# Designing a nanobody against a YodL-like protein

Target, a YodL-like protein from Bacillaceae (possibly one domain of it): MLKSKRLSWSALRKKDYEIALFQTEHPRDRKGYRMVYRGIINAESHFDVVTKVFKMFNIKDLIPKNYQGRTVMSGDIIMIVDHYEKKRYYRLQSGGWTEVNRLHVC

Starting nanobody, numbered sequentially along the chain: EVQLQESGGGLVQAGGSLRLSCAASGSIASFYRMGWYRQAPGKQREVVAVIYSDGTINYVDSVKGRFTISRDNAKNTVYLQMNSLKPEDTAVYYCNVRRGILSDDTEWGKGTLVTVSS

Predicted structure:
């Protein structure tokens, strides 16, 4: 049995999540989502993922250089790919992020 | 419908290299996303590297600069070149394919064991 290297508690809780960010052409549209970003986010939870993505796209110095979408705002959807290719979807609303199903992105 | 079989795992000393292959029983040319995952003892399966149909590639930070994912559609095979291996890379490595962006239609290989000794 391989002996694991001892790590800090924070490092042991974090996982790498594959994510995709979806936006409509206009912020008020209810359909016509397009994928505008794909990446891997190291985070402690789905809540931490969506928080980090919000900061990434709303803090000027953190926005990826070749990003073509808008800042993250109400109506935007994040898909998080968890272990075993389990996918969950979160839409930003006035009260925060709410889980939605994949049909909202279609 | 598509079956995946990993190969190339084994025992290697730290600093060494291994090349993993994932052979598919059918065409992979139309798949949106292909990737490698790993599962260390007592841990959940986690993403390592992904390659998309447009050629875009993402790696987890812990393997950047050491691992390279690639694919050969003519051979229906996905590769993971692993260099500068560390004991922390010890895991069962699984390949996975996903047909569409949002698809629940995914396929998993059976895994290949990589053991990195110090």
């Amino acid at each position: 049995m391989l002996k694991s290297k001892r790590l800090s508690w924070s490092a042991l809780r974090k996982k790498d999540y594959e994510i995709a960010l979806f936006q409509t052409e206009h912020p008020r549209d209810r359909k016509g989502y397009r994928m505008v970003y794909r990446g891997i986010i190291n985070a402690e939870s789905h809540f931490d993922v969506v928080t980090k993505v919000f900061k990434m796209f709303n803090i000027k110095d953190l926005i990826p250089k070749n990003y073509q979408g808008r800042t993250v705002m109400s109506g935007d959807i994040i898909m998080i790919v968890d272990h075993y290719e389990k996918k969950r979807y979160y839409r930003l609303q006035s009260g925060g992020w709410t889980e939605v199903n994949r049909l909202h992105v279609c | 419908e598509v079956q995946l079989q990993e190969s190339g795992g084994g025992l290697v000393q730290a600093g060494g290299s291994l090349r993993l292959s994932c052979a598919a029983s059918g065409s992979i040319a139309s798949f949106y996303r292909m990737g490698w995952y790993r599962q260390a003892p007592g841990k959940q399966r986690e993403v390592v590297a992904v390659i998309y149909s447009d050629g875009t590639i993402n790696y987890v930070d812990s393997v950047k600069g050491r691992f390279t994912i690639s694919r050969d559609n003519a051979k229906n095979t996905v590769y993971l070149q692993m260099n500068s291996l560390k004991p922390e890379d010890t895991a069962v490595y699984y390949c996975n394919v996903r047909r569409g962006i949002l698809s629940d239609d995914t396929e998993w290989g059976k895994g290949t064991l990589v053991t990195v000794s110090s």

All structures here are computed rather than measured, and every verdict on binding is a prediction drawn from a modeled interface.

## Asparagine 96 to aspartate, isoleucine 101 to threonine

What do two more polar residues do in the binder's CDR3 loop?

Result: The design scores far below the starting nanobody, which remains the current lead, and cannot be placed reliably on the target. Asn96 lay against target Glu85, which may repel an aspartate. Threonine also offers less nonpolar surface than Ile101 did to target Phe22.

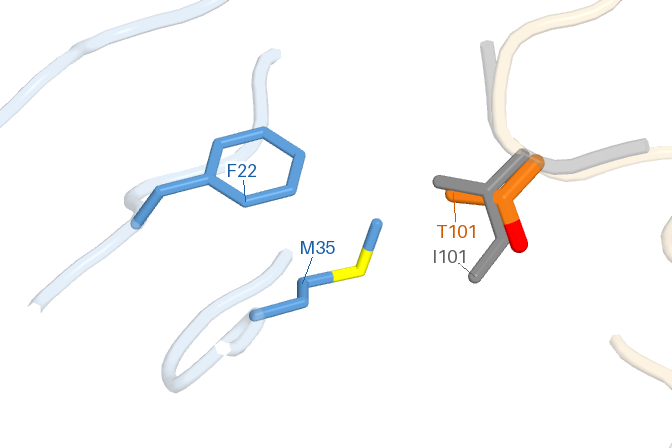
Isoleucine 101 to threonine near target Phe22 and Met35, with the old side chain gray, the new one orange and target residues blue. Each close-up shows one of several predicted models, with close polar atoms joined by dashes; the description keeps to bonds found in a majority of the models.

## Tyrosine 52 to phenylalanine, aspartate 104 to threonine

How does removing a CDR2 hydroxyl and a CDR3 charge play out?

Result: The pair is predicted to be very damaging, leaving no dependable model of the complex. Phenylalanine keeps the ring that rested on target Arg38 but cannot make Tyr52's hydrogen bond to target Glu18. Threonine cannot replace Asp104's salt bridges to target Lys87 and Arg102.

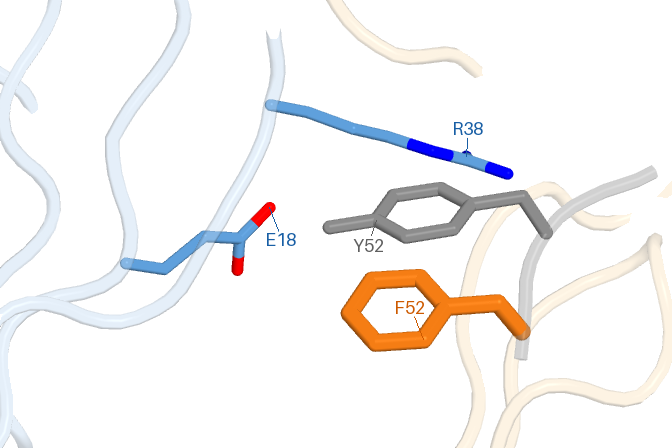
Tyrosine 52 to phenylalanine beside target Glu18 and Arg38.

## Tyrosine 52 to leucine, aspartate 54 to serine

What happens with two smaller side chains in CDR2?

Result: This design underperforms badly in silico, and its binding mode is uncertain. Tyr52 and Asp54 both engaged target Arg38, by ring contact and salt bridge respectively. Removing ring and charge together plausibly leaves that arginine poorly held.

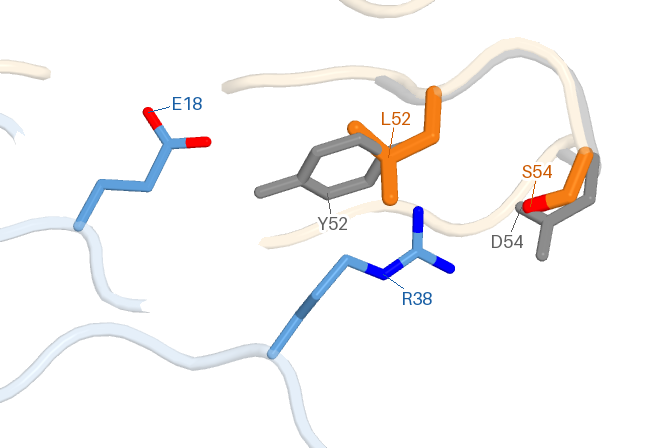
Tyrosine 52 to leucine and aspartate 54 to serine, overlaid on the earlier pose, with target Glu18 and Arg38.

## Tyrosine 52 to lysine, leucine 102 to isoleucine

What about a positive charge in CDR2 and a rebranched CDR3 side chain?

Result: It scores far below the lead, with no trustworthy placement. Lysine could pair with target Glu18, but would also sit near the positive target Arg38. Isoleucine branches closer to the backbone and may fit differently where Leu102 met target Phe22, Tyr89 and Val105.

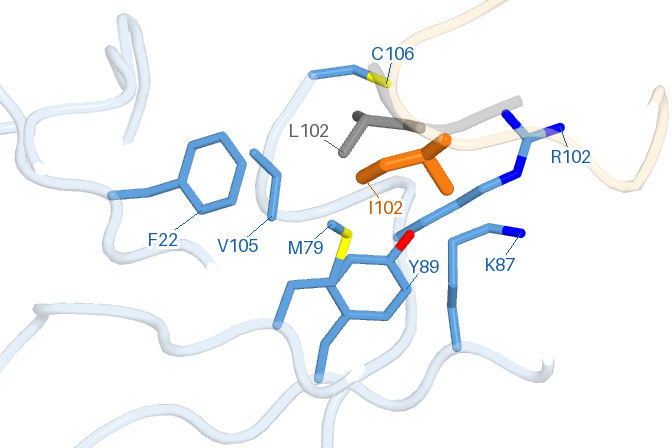
Leucine 102 to isoleucine, overlaid on the earlier pose, near target Phe22, Tyr89 and Val105.

## Arginine 33 to histidine, tyrosine 52 to asparagine

How do shorter polar residues fare in CDR1 and CDR2?

Result: They are predicted to destabilize the complex severely, and no clear pose emerges. Arg33 formed salt bridges with target Glu18 and Glu85, which a short, mostly neutral histidine is unlikely to maintain. Asparagine may also fall short of Glu18.

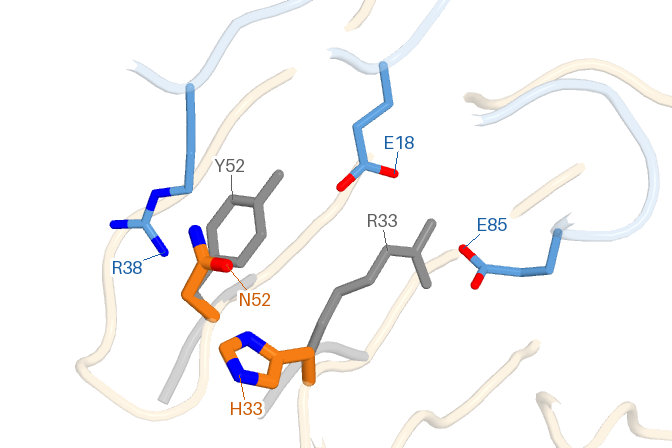
Arginine 33 to histidine and tyrosine 52 to asparagine, overlaid on the earlier pose, with target Glu18, Arg38 and Glu85.

## Tyrosine 52 to alanine, asparagine 58 to alanine

What follows from trimming two CDR2 side chains to methyl groups?

Result: The design falls far behind in silico, without a convincing docked structure. Alanine is probably too small to reproduce either Tyr52's contacts with target Glu18 and Arg38 or Asn58's contact with target Ile40.

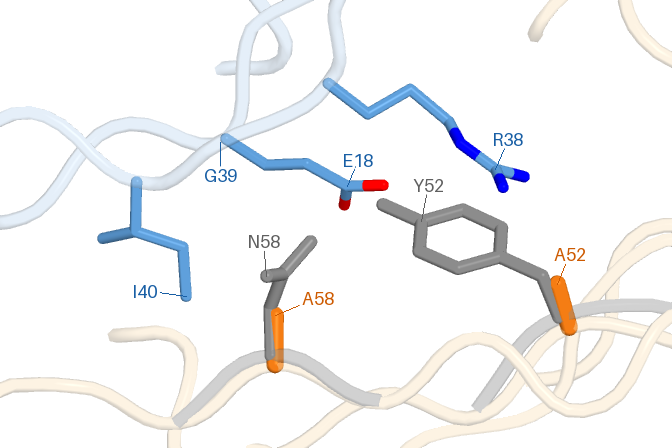
Both alanine substitutions, overlaid on the earlier pose, with target Glu18, Arg38 and Ile40.

## Arginine 33 to asparagine, leucine 102 to tyrosine

How does a neutral CDR1 residue combine with a CDR3 ring?

Result: The combination is predicted to be highly damaging, and its placement is unresolved. Asparagine removes the charge that paired with target Glu18 and Glu85. Tyrosine might crowd the space by target Phe22 and Tyr89, though its own effect is unknown.

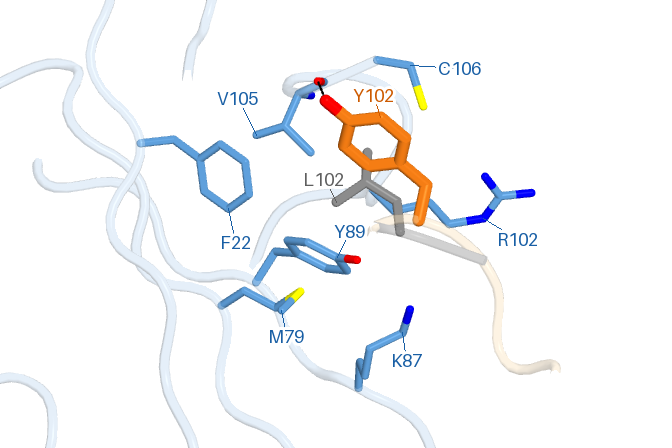
Leucine 102 to tyrosine near target Phe22, Tyr89 and Val105.

## Tyrosine 52 to aspartate, aspartate 54 to asparagine

What if CDR2's negative charge moves two positions along?

Result: The design scores far below the lead and finds no reliable pose. The shift would put an acid near target Glu18, where tyrosine made a hydrogen bond, while removing Asp54's salt bridge to target Arg38. The loop's net charge is unchanged, suggesting that placement matters.

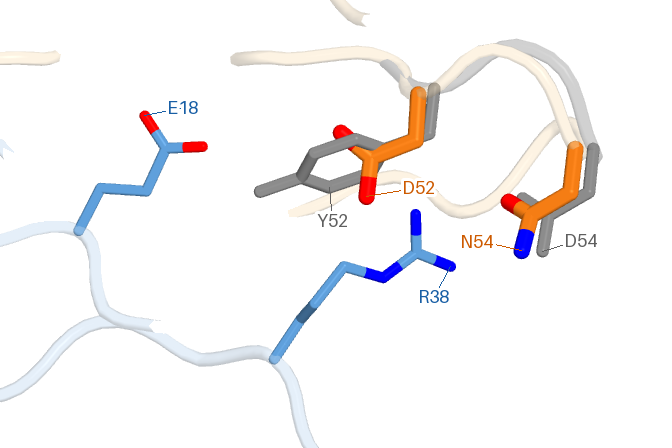
Tyrosine 52 to aspartate and aspartate 54 to asparagine, overlaid on the earlier pose, with target Glu18 and Arg38.

## Arginine 33 to lysine, tyrosine 52 to glutamine

How do two flexible polar replacements perform in CDR1 and CDR2?

Result: They underperform by a wide margin in silico, with the binding mode undetermined. Lysine keeps the charge but lacks arginine's broad, forked tip, which may help span target Glu18 and Glu85. Glutamine can hydrogen-bond but has no ring to lay against target Arg38.

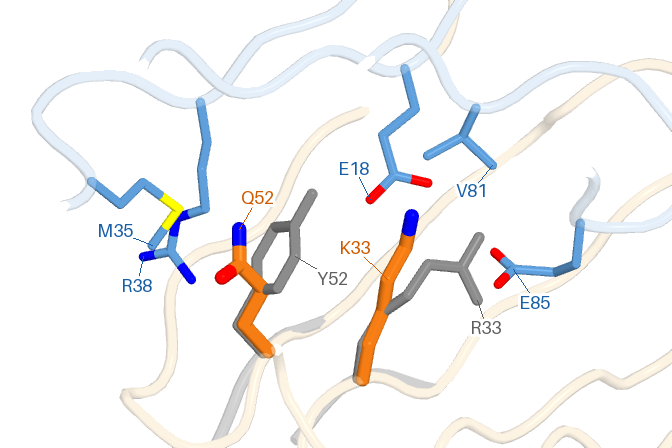
Arginine 33 to lysine and tyrosine 52 to glutamine, overlaid on the earlier pose, with target Glu18, Arg38 and Glu85.

## Asparagine 58 to lysine, leucine 102 to aspartate

What comes of adding a base to CDR2 and an acid to CDR3?

Result: The pair is predicted to destabilize the complex greatly, and the model cannot settle on a pose. Lysine would bring charge beside the nonpolar target Ile40. Aspartate gives up Leu102's hydrophobic contacts with target Phe22, Tyr89 and Val105, with nothing added to cover them.

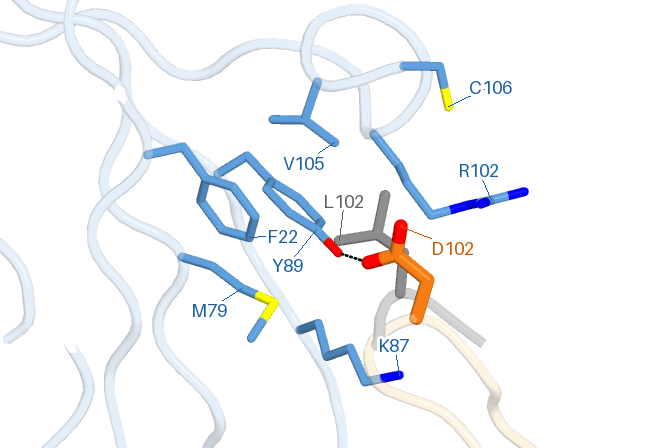
Leucine 102 to aspartate near target Phe22, Tyr89, Arg102 and Val105.

## Aspartate 54 to asparagine, threonine 56 to phenylalanine

How does CDR2 respond to losing a charge and gaining a ring?

Result: This design scores far below the lead and has no credible placement. Asp54 made a salt bridge and Thr56 a hydrogen bond to target Arg38. Asparagine cannot supply the former, nor phenylalanine the latter.

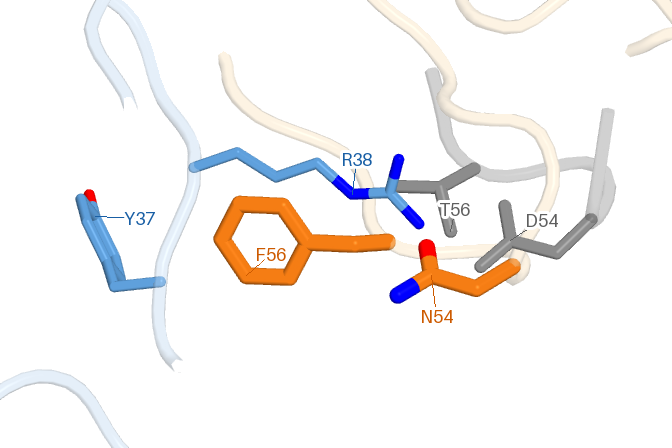
Aspartate 54 to asparagine and threonine 56 to phenylalanine beside target Tyr37 and Arg38.

## Asparagine 58 to leucine, threonine 106 to glycine

What does a greasier CDR2 do alongside a more flexible CDR3?

Result: The design underperforms heavily in silico, again without a dependable pose. Leucine seems a reasonable neighbor for target Ile40. Glycine, however, removes Thr106's contact with target Glu85 and may loosen the loop. The two effects cannot be separated here.

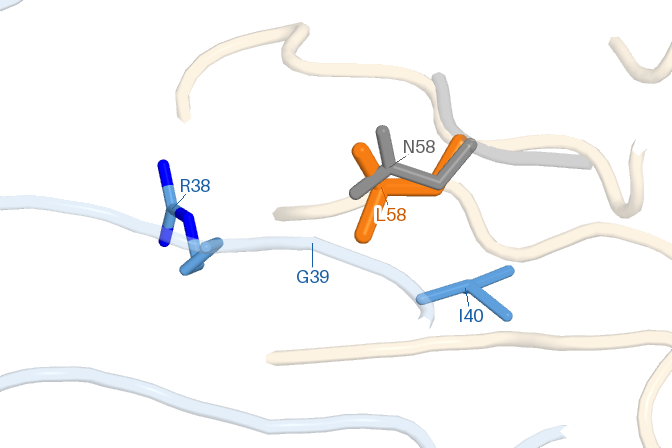
Asparagine 58 to leucine near target Arg38, Gly39 and Ile40.

## Valine 50 to isoleucine, asparagine 58 to glutamine

What does one extra carbon at each of two CDR2 positions do?

Result: The design outperforms the starting nanobody in silico and becomes the current lead. Val50 only grazed target Glu18, whereas Ile50 rests against it, and Gln58 retains the contact with target Ile40. The longer side chains probably fill the interface better without changing its charge.

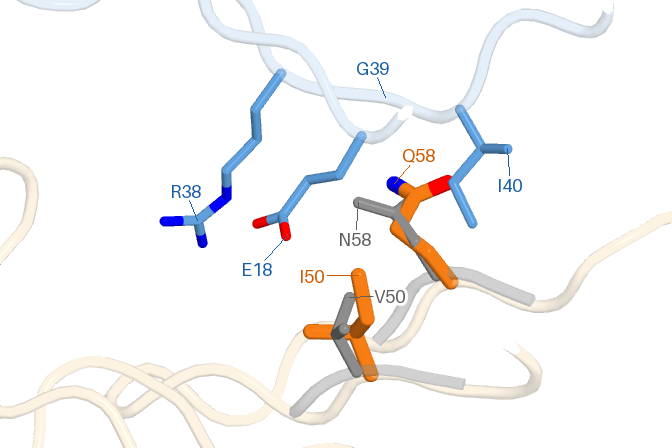
Valine 50 to isoleucine and asparagine 58 to glutamine with target Glu18, Arg38 and Ile40.

## Isoleucine 101 to tryptophan, threonine 106 to serine

What if one CDR3 residue grows while another shrinks?

Result: It scores far below the lead, which is kept. Trp101 reaches beyond target Phe22 to Met35 and Val105, but Ser106 hardly meets target Glu85. Binder Tyr32 loses its hydrogen bond to target Arg38, and binder Gln39 and Arg45 lose touch with target Tyr84. These losses may outweigh the local gain.

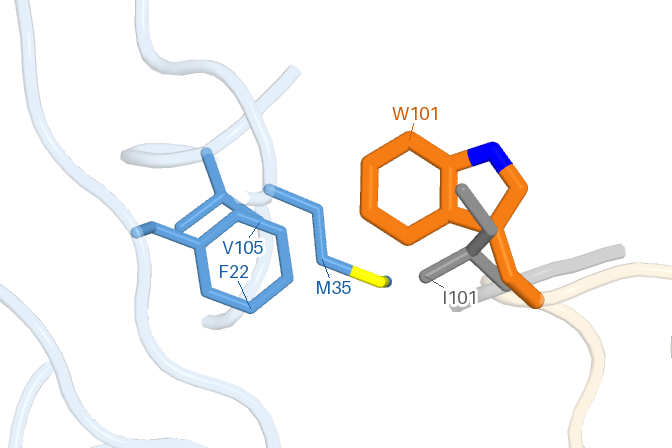
Isoleucine 101 to tryptophan with target Phe22, Met35 and Val105.

## Isoleucine 101 to threonine, leucine 102 to glycine

How does the CDR3 tip fare with less bulk?

Result: The pair is predicted to be damaging, so the lead stands. Thr101 leaves target Phe22 and only brushes Met35. Gly102 gives up leucine's contacts with target Phe22, Tyr89 and Val105, and scarcely reaches target Arg102. The hydrophobic patch appears to be left uncovered.

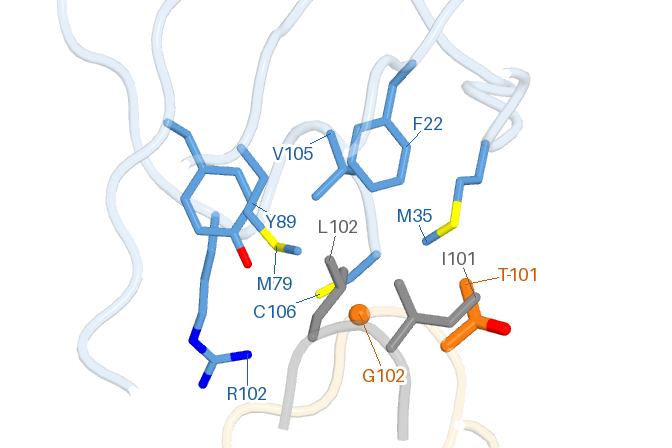
Isoleucine 101 to threonine and leucine 102 to glycine near target Phe22, Met35, Tyr89 and Arg102.

## Isoleucine 101 to tryptophan, leucine 102 to aspartate

What happens when a large ring and an acid share the CDR3 tip?

Result: Together they are predicted to stabilize the complex, and this design becomes the lead. Where Ile101 met only target Phe22, Trp101 also contacts Met35, Met79, Arg102 and Val105. Binder Asp102 forms a salt bridge with target Arg102, while binder Asp104 loses its own.

Each substitution appeared earlier in a design that scored far lower, with a different partner. Here tryptophan plausibly takes over leucine's hydrophobic role, freeing the neighboring position to carry a charge.

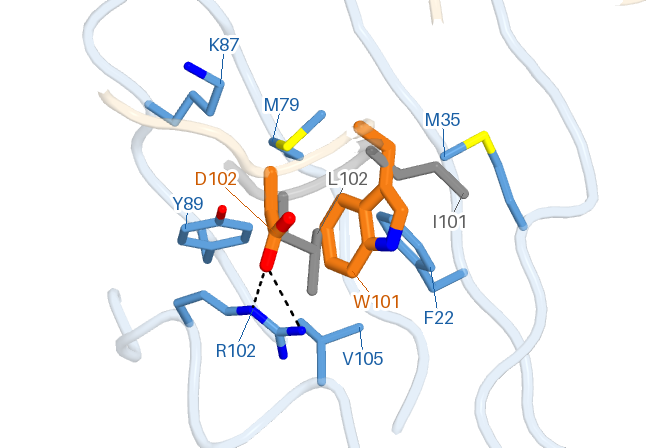
Isoleucine 101 to tryptophan and leucine 102 to aspartate with target Phe22, Met35, Met79, Arg102 and Val105.

## Arginine 98 to tyrosine, tryptophan 101 to leucine

What if CDR3 gains a ring at one position and sheds one at another?

Result: The design underperforms the lead drastically in silico and cannot be docked with confidence. Tyrosine relieves Arg98's proximity to the like-charged target Lys87, but forfeits salt bridges to target Glu18 and Glu85. Leucine probably covers less of the patch that Trp101 spanned.

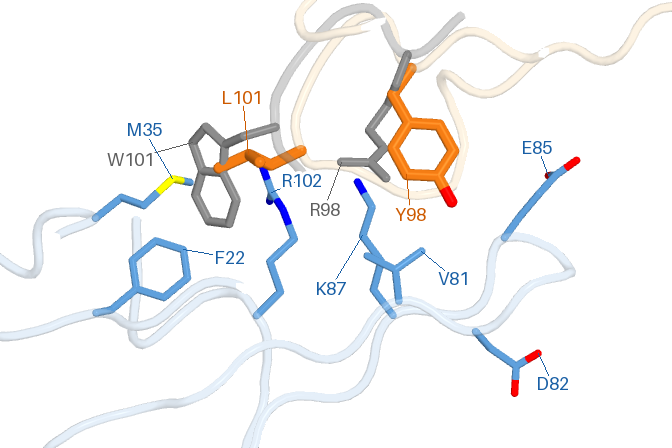
Arginine 98 to tyrosine and tryptophan 101 to leucine near target Phe22, Met35, Glu85 and Lys87.

## Threonine 56 to leucine, glutamine 58 to leucine

How do two leucines compare with two polar residues in CDR2?

Result: They are predicted to be advantageous, giving a new lead. Leu56 trades a hydrogen bond to target Arg38 for close contact with it. Leu58 drops glutamine's hydrogen bond to the Arg38 backbone but stays against target Gly39 and Ile40.

Nonpolar contact may be worth more here than those bonds, since arginine's stem is itself greasy. Leu58's presence also hints that Gly106 was the earlier liability, although the background has changed.

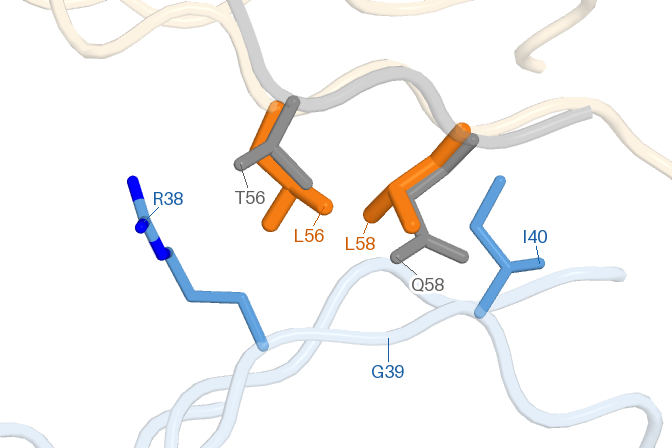
Threonine 56 to leucine and glutamine 58 to leucine with target Arg38, Gly39 and Ile40.

## Tyrosine 52 to tryptophan, leucine 56 to phenylalanine

What do bulkier aromatic side chains do in CDR2?

Result: The design scores far below the lead and is set aside. Both rings lie against target Arg38, but position 52 loses its hydrogen bond to target Glu18. Binder Tyr32 also parts from target Met35, and binder Trp101 and Asp102 lose close contact with target Arg102, suggesting that the bulk shifts the fit.

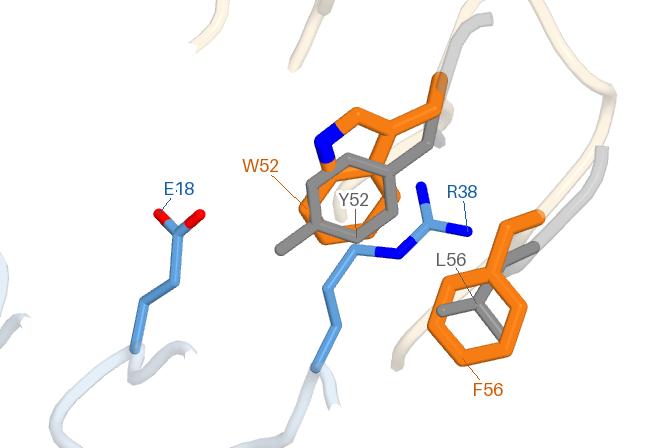
Tyrosine 52 to tryptophan and leucine 56 to phenylalanine beside target Glu18 and Arg38.

## The final design and what the target asks of a binder

The best design carries Ile50, Leu56, Leu58, Trp101 and Asp102. It scores far above the starting nanobody, with a confidently modeled interface.

Final sequence: EVQLQESGGGLVQAGGSLRLSCAASGSIASFYRMGWYRQAPGKQREVVAIIYSDGLILYVDSVKGRFTISRDNAKNTVYLQMNSLKPEDTAVYYCNVRRGWDSDDTEWGKGTLVTVSS

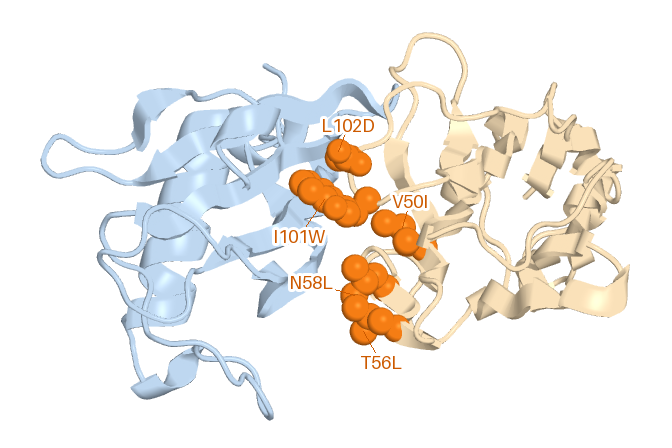
The final complex, with the target pale blue, the binder pale orange and side chains that differ from the start as orange spheres.

The predictions favor binder arginines at 33 and 98 to pair with target Glu18 and Glu85, with Ile50 filling in beside Glu18. They favor Tyr52, which both hydrogen-bonds to Glu18 and leans on target Arg38, and Asp54 to meet that arginine's charge. Medium-sized nonpolar residues at 56 and 58 suit the target stretch from Arg38 to Ile40.

In CDR3, the models prefer Trp101 over the hydrophobic patch around target Phe22, together with an acid at 102 facing target Arg102. Binder Thr106 stays against target Glu85, while framework residues Tyr37, Gln44, Arg45 and Trp108 cover target His83 through Glu85.

The predictions argue against replacing Tyr52, removing the charges at 33, 54 or 98, putting phenylalanine at 56, shrinking Thr106, or leaving the Phe22 patch uncovered. Every substitution was tested in a pair, so these preferences for single positions remain inferences.